The target is an isochorismatase-like domain-containing protein from Enterococcus.

Target sequence: MLVIVDMQNRILDENDENYVPTATKLIPPIKERLNHARQTGELVIYTRDIPVEYQTEEEHPKLQIISELVPLATEMILKKHYFALSPQQLLEIQALPEVEGQKTIELVGAELNLCVLANTLALQSVFPEADLFIKTKHVTGNALSQETLALLREFHVQVE

Starting nanobody (VHH) sequence: EVQLVESGGGLVKPGGSLRLSCAASGFTVSKYPMAWFRQAPGKEREFVSAIRTDGSTYYADSVKGRFTISRDNAKNSLYLQMNSLRAEDTAVYYCAANLTLFDSLVPEGFNVWGQGTLVTVSS

All structures and outcomes described here are computed predictions, not measurements.

The first variant puts tryptophan in place of Phe102 in the binder's CDR3 (numbering is sequential along each chain), and predicted binding is greatly reduced. Phe102 nestles among the target's Met76, Leu78, Glu92, Ile93 and Leu96, a mostly hydrophobic patch where a strand meets a helix. With tryptophan, the binder cannot be placed reliably, so it is only an inference that the larger ring does not fit. Phe102 stays.

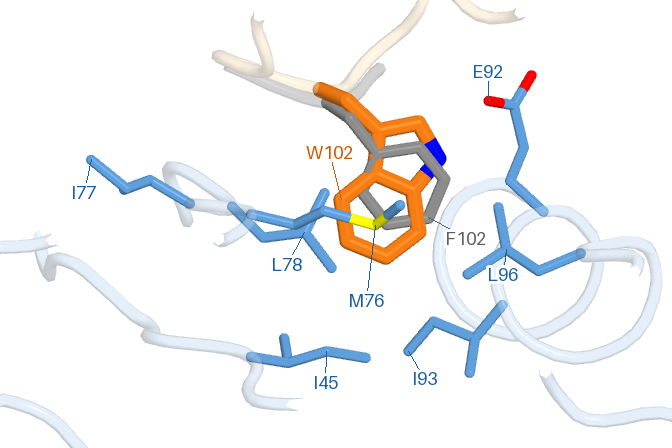
Tryptophan (orange) in place of Phe102 (gray), with target residues in blue, including Met76, Leu78, Ile93 and Leu96. The close-ups each come from a single predicted structure, whose polar contacts are dashed; the text goes by what most predictions agree on, which may be fewer bonds.

The variant with lysine in place of Gly55, in CDR2, is classed as lowering predicted affinity. Gly55 only grazes the target's Glu59, and the lysine variant yields no dependable model of the complex. The loop may need glycine's small size or backbone freedom, though no contact confirms this. The starting sequence remains the best design so far.

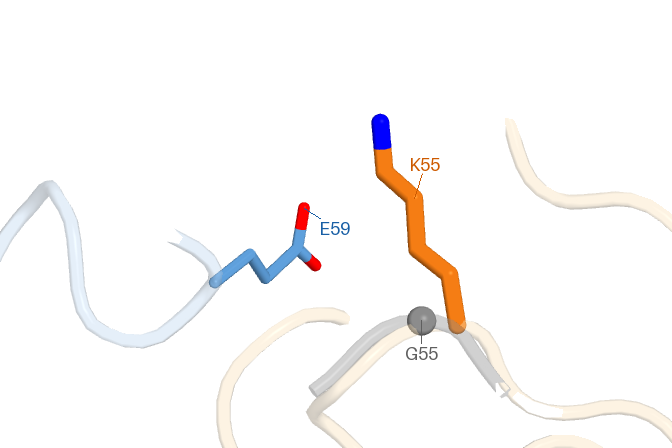
Lysine in place of Gly55, shown with the target's Glu59.

Leucine in place of Gly109, in CDR3, is predicted to make a better binder than the best design so far. Glycine has no consistent contact with the target, whereas leucine rests against the target's Met76, probably extending the hydrophobic contact around the binder's Phe102. Elsewhere, the binder's Thr53 gains a hydrogen bond to the target's Glu59. The binder also gives up hydrogen bonds from Lys31 and Tyr58 to the target's Lys79 and Pro71, respectively, and Arg52's packing against the target's Ile77. Leu109 is carried forward.

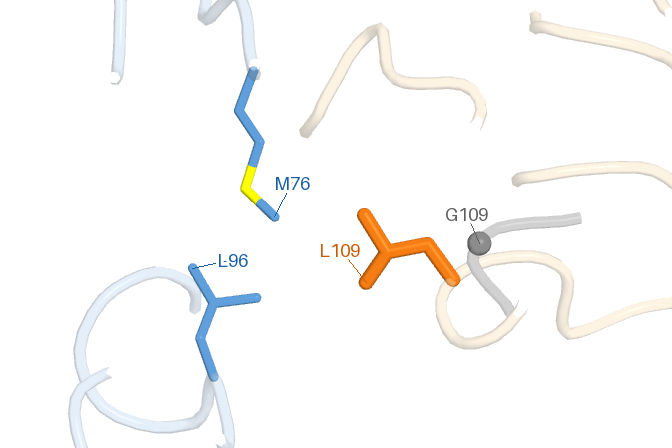
Leucine in place of Gly109, shown with the target's Met76 and Leu96.

A variant combining lysine in place of Arg52 in CDR2 with arginine in place of Val106 in CDR3 outperforms the best design so far in the predictions. Arg52 lies against the target's Ala73 and hydrogen-bonds to the backbone there and at Leu72, while lysine only brushes the target's Ala73 and Ile77. Arg106 keeps valine's contact with the target's Thr74, also reaches its Met76 and forms a salt bridge with its Glu98. That longer reach could outweigh the loss in CDR2, but the replacements come together, so neither can take the credit alone. Both are carried forward alongside Leu109.

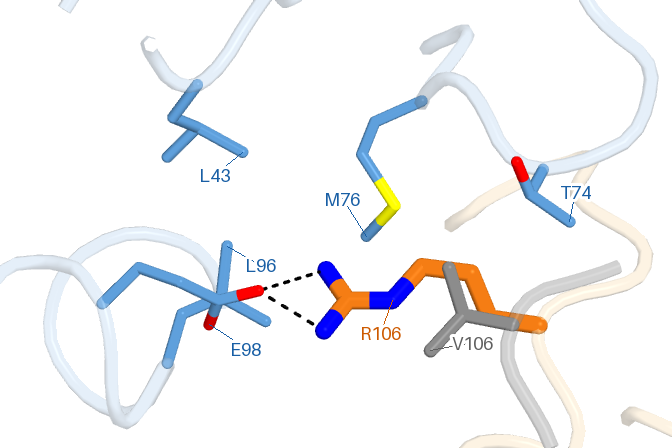
Arginine in place of Val106, with target residues including Thr74, Met76 and Glu98.

With leucine in place of Tyr58, in CDR2, the nanobody is expected to bind about as well as the best design so far. Tyrosine leans on the target's Ala73, which the shorter leucine hardly reaches. This suggests that the ring's contact adds little at this stage. The replacement is not adopted.

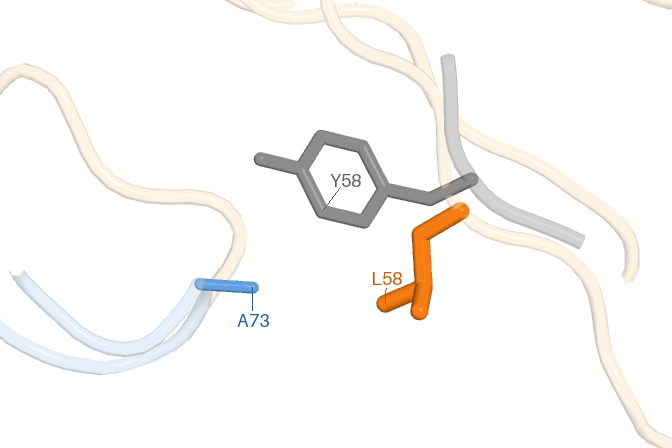
Leucine in place of Tyr58, shown with the target's Ala73.

After the introduction of arginine in place of Thr100, in CDR3, predicted binding is reduced. Threonine makes only glancing contact with the target's Glu92, and arginine forms a salt bridge with it. However, the binder's neighboring Leu101 loses its backbone hydrogen bond to the same glutamate. A charge pair on a flexible side chain may be a poor exchange for a bond that holds the loop itself. Thr100 stays.

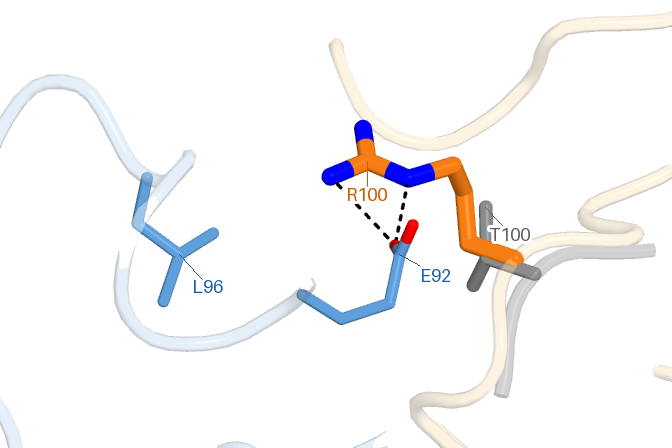
Arginine in place of Thr100, shown with the target's Glu92 and Leu96.

The variant with tyrosine in place of Phe102, in CDR3, is classed as sharply lowering predicted affinity. The ring still meets the target's Met76, Leu78, Glu92 and Leu96, and the hydroxyl hydrogen-bonds to the target backbone at Glu92 and Ile93. Packing against Ile93 is lost, as is the backbone hydrogen bond from the binder's Leu101 to Glu92. Accommodating a polar group in this greasy patch probably displaces the ring and the adjoining backbone. Phe102 is retained.

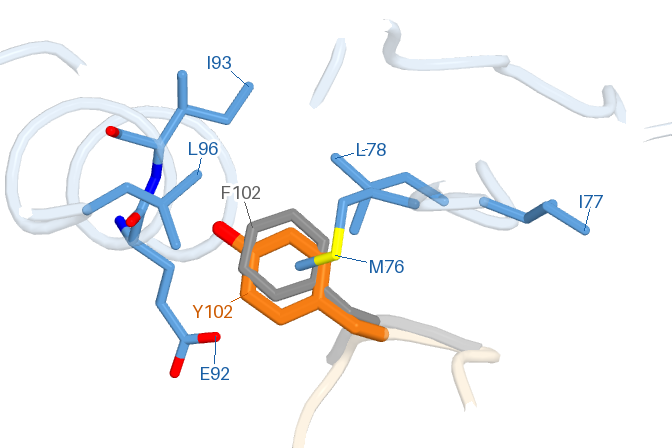
Tyrosine in place of Phe102, with target residues including Met76, Leu78, Glu92 and Ile93.

Serine in place of Thr100 and alanine in place of Arg106, both in CDR3, give a binder predicted to be on par with the best design so far. Serine, like threonine, just skims the target's Glu92. Alanine gives up the salt bridge to the target's Glu98 and has only faint contact with its Ala73, Thr74 and Met76. Unless serine compensates, the arginine's contacts matter less than their appearance suggests. Neither replacement is kept.

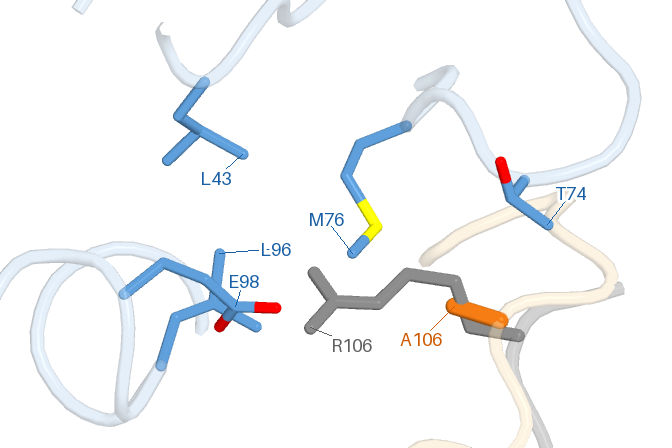
Alanine in place of Arg106, with target residues including Thr74, Met76 and Glu98.

A variant with arginine in place of Leu101, in CDR3, underperforms the best design so far in computed binding. Both residues lie along the target's helix at Gln88, Gln89 and Glu92 and make a backbone hydrogen bond to Glu92, with which arginine also forms a salt bridge. The contacts do not explain the decline, though desolvating and ordering a long, charged side chain may cost more than the bridge returns. Leu101 stays.

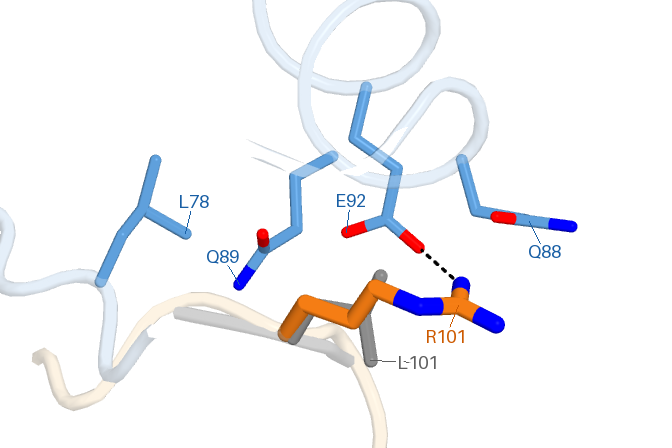
Arginine in place of Leu101, with target residues including Gln88, Gln89 and Glu92.

With valine in place of Tyr58 in CDR2 and tyrosine in place of Leu105 in CDR3, the nanobody is expected to be an inferior binder. Val58 largely loses touch with the target's Ala73, while Tyr105 keeps leucine's packing and backbone-to-backbone hydrogen bond with that residue. The binder's Asp103 gains packing and a salt bridge with the target's Lys79, but its Ser104 loses a hydrogen bond to the target backbone at Thr74. CDR3 may be settling less favorably, although the two replacements cannot be judged separately. Both are dropped.

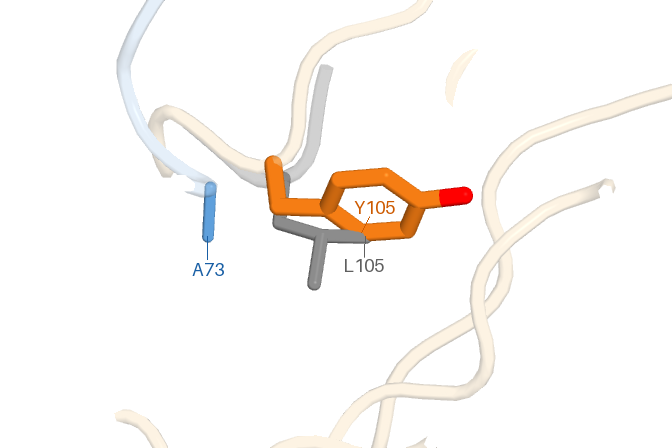
Tyrosine in place of Leu105, shown with the target's Ala73.

With histidine in place of Leu101, in CDR3, predicted binding is essentially unchanged. Histidine loses leucine's contact with the target's Gln88 but still sits against Gln89 and Glu92, keeping the backbone hydrogen bond to the glutamate and adding one from its side chain. On this polar stretch of helix, the new bond plausibly offsets the lost packing. The best design so far keeps Leu101.

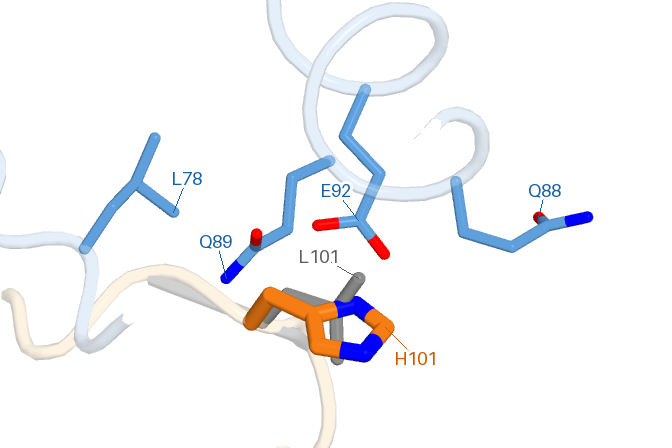
Histidine in place of Leu101, with target residues including Gln88, Gln89 and Glu92.

The variant with valine in place of both Leu105 and Arg106, in CDR3, is classed as greatly lowering predicted affinity. Val105 still touches the target's Ala73 but no longer pairs with its backbone. Val106 retains contact with the target's Thr74 and Met76 without the salt bridge to Glu98, and the binder's Ser104 loses its hydrogen bond to the Thr74 backbone. Since the Ala106 variant loses the same salt bridge at little apparent cost, distortion of the loop by a beta-branched residue at 105 is a plausible cause, though it is not tested alone. Neither replacement is kept.

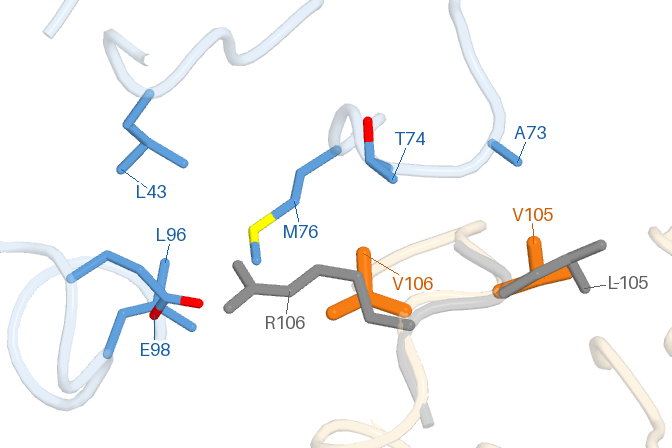
Valine in place of both Leu105 and Arg106, with target residues including Ala73, Thr74, Met76 and Glu98.

Lysine in place of Arg106, in CDR3, is predicted to leave the binder level with the best design so far. Lysine reproduces arginine's packing against the target's Thr74 and Met76 and its salt bridge to Glu98. Both side chains are long and positively charged, and nothing here appears to require arginine's guanidinium group. Arg106 stays.

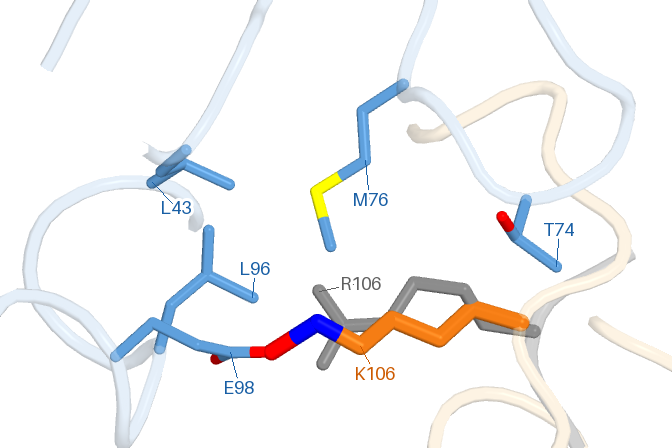
Lysine in place of Arg106, with target residues including Thr74, Met76 and Glu98.

A variant with valine in place of Thr53 and asparagine in place of Asp54, both in CDR2, roughly matches the best design so far in predicted binding. Both positions remain against the target's Glu59. Valine lacks the hydroxyl that lets threonine hydrogen-bond to it, while asparagine adds a hydrogen bond to the target's Gln64 and removes a negative charge beside the glutamate. These effects may cancel, or each may be small. The pair is not adopted.

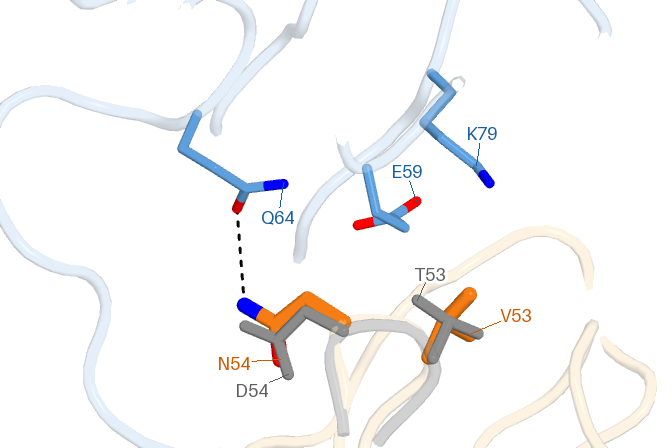
Valine in place of Thr53 and asparagine in place of Asp54, shown with the target's Glu59, Gln64 and Lys79.

With valine in place of Lys52 and arginine in place of Asp54, both in CDR2, the nanobody is expected to bind less well. Lysine's light contact with the target's Ala73 and Ile77 disappears with valine. Arg54 keeps aspartate's packing against the target's Glu59 and extends to Gln64, but forms no salt bridge despite its complementary charge. These modest changes do not clearly explain the decline or show which replacement causes it. Both are dropped.

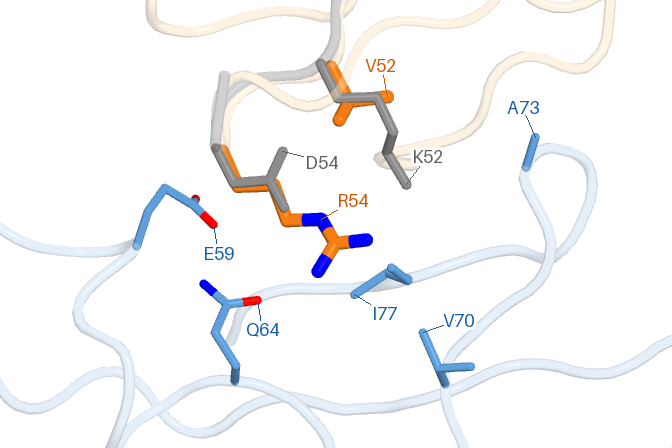
Valine in place of Lys52 and arginine in place of Asp54, with target residues including Glu59, Gln64, Ala73 and Ile77.

With leucine in place of Phe102 and proline in place of Arg106, both in CDR3, predicted binding falls steeply. The outgoing side chains both contact the target's Met76, with phenylalanine covering the hydrophobic patch and arginine pairing with Glu98. No trustworthy bound arrangement emerges for the variant, so its contacts are unknown. Leucine may underfill the patch, proline may constrain the loop, or both. Neither is kept.

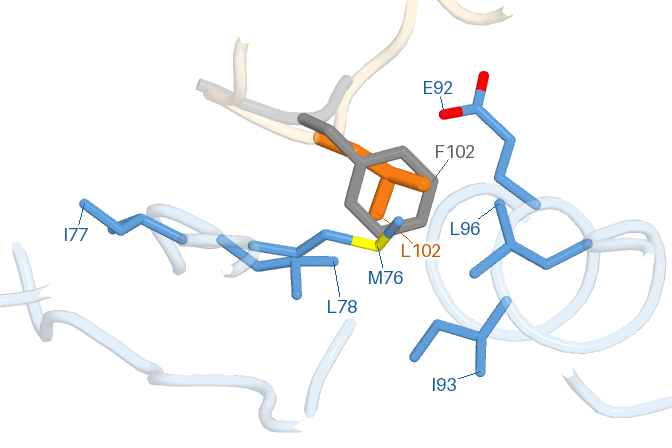
Leucine in place of Phe102, with target residues including Met76, Leu78, Ile93 and Leu96.

The best design overall has lysine in place of Arg52, arginine in place of Val106 and leucine in place of Gly109. It is predicted to bind far better than the starting nanobody, and confidence in its modelled interface is moderate.

Final sequence: EVQLVESGGGLVKPGGSLRLSCAASGFTVSKYPMAWFRQAPGKEREFVSAIKTDGSTYYADSVKGRFTISRDNAKNSLYLQMNSLRAEDTAVYYCAANLTLFDSLRPELFNVWGQGTLVTVSS

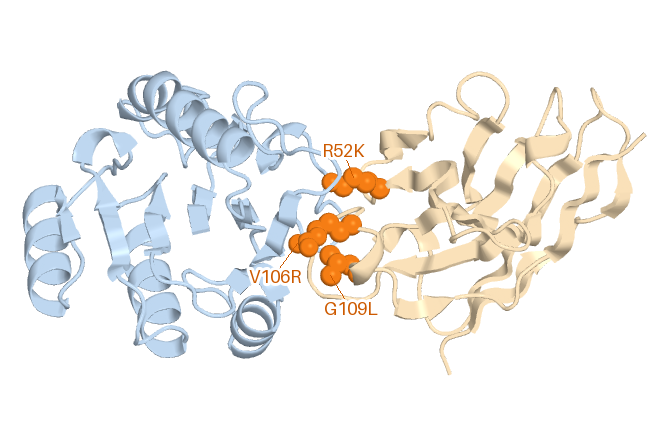
The whole final complex, with the target in pale blue, the binder in pale orange and side chains that differ from the start as orange spheres.

The predictions favor a binder whose interface is carried by CDR3, with phenylalanine at 102 on the target patch formed by Met76, Leu78, Glu92, Ile93 and Leu96. A hydrophobic leucine at binder position 109 helps, apparently by covering more of Met76. Around them, the favored loop makes backbone hydrogen bonds from Leu101, Asp103 and Leu105 to the target's Glu92, Ile77 and Ala73, respectively, while the binder's Ser104 bonds to the target backbone at Thr74 and Glu75.

Other binder positions allow more freedom. Leucine or histidine suits 101, tyrosine or leucine suits 58, and arginine or lysine suits 106, where even alanine is tolerated alongside Ser100. Positions 53 and 54 accept valine and asparagine together.

The predictions disfavor tryptophan or tyrosine at binder position 102, lysine in place of Gly55, and arginine at 100 or 101, even though either arginine gains a salt bridge. They also disfavor Leu102 with Pro106, Val52 with Arg54, and both pairs that replace Leu105. Overall, they favor preserving hydrophobic fit and backbone hydrogen bonds over adding charge pairs.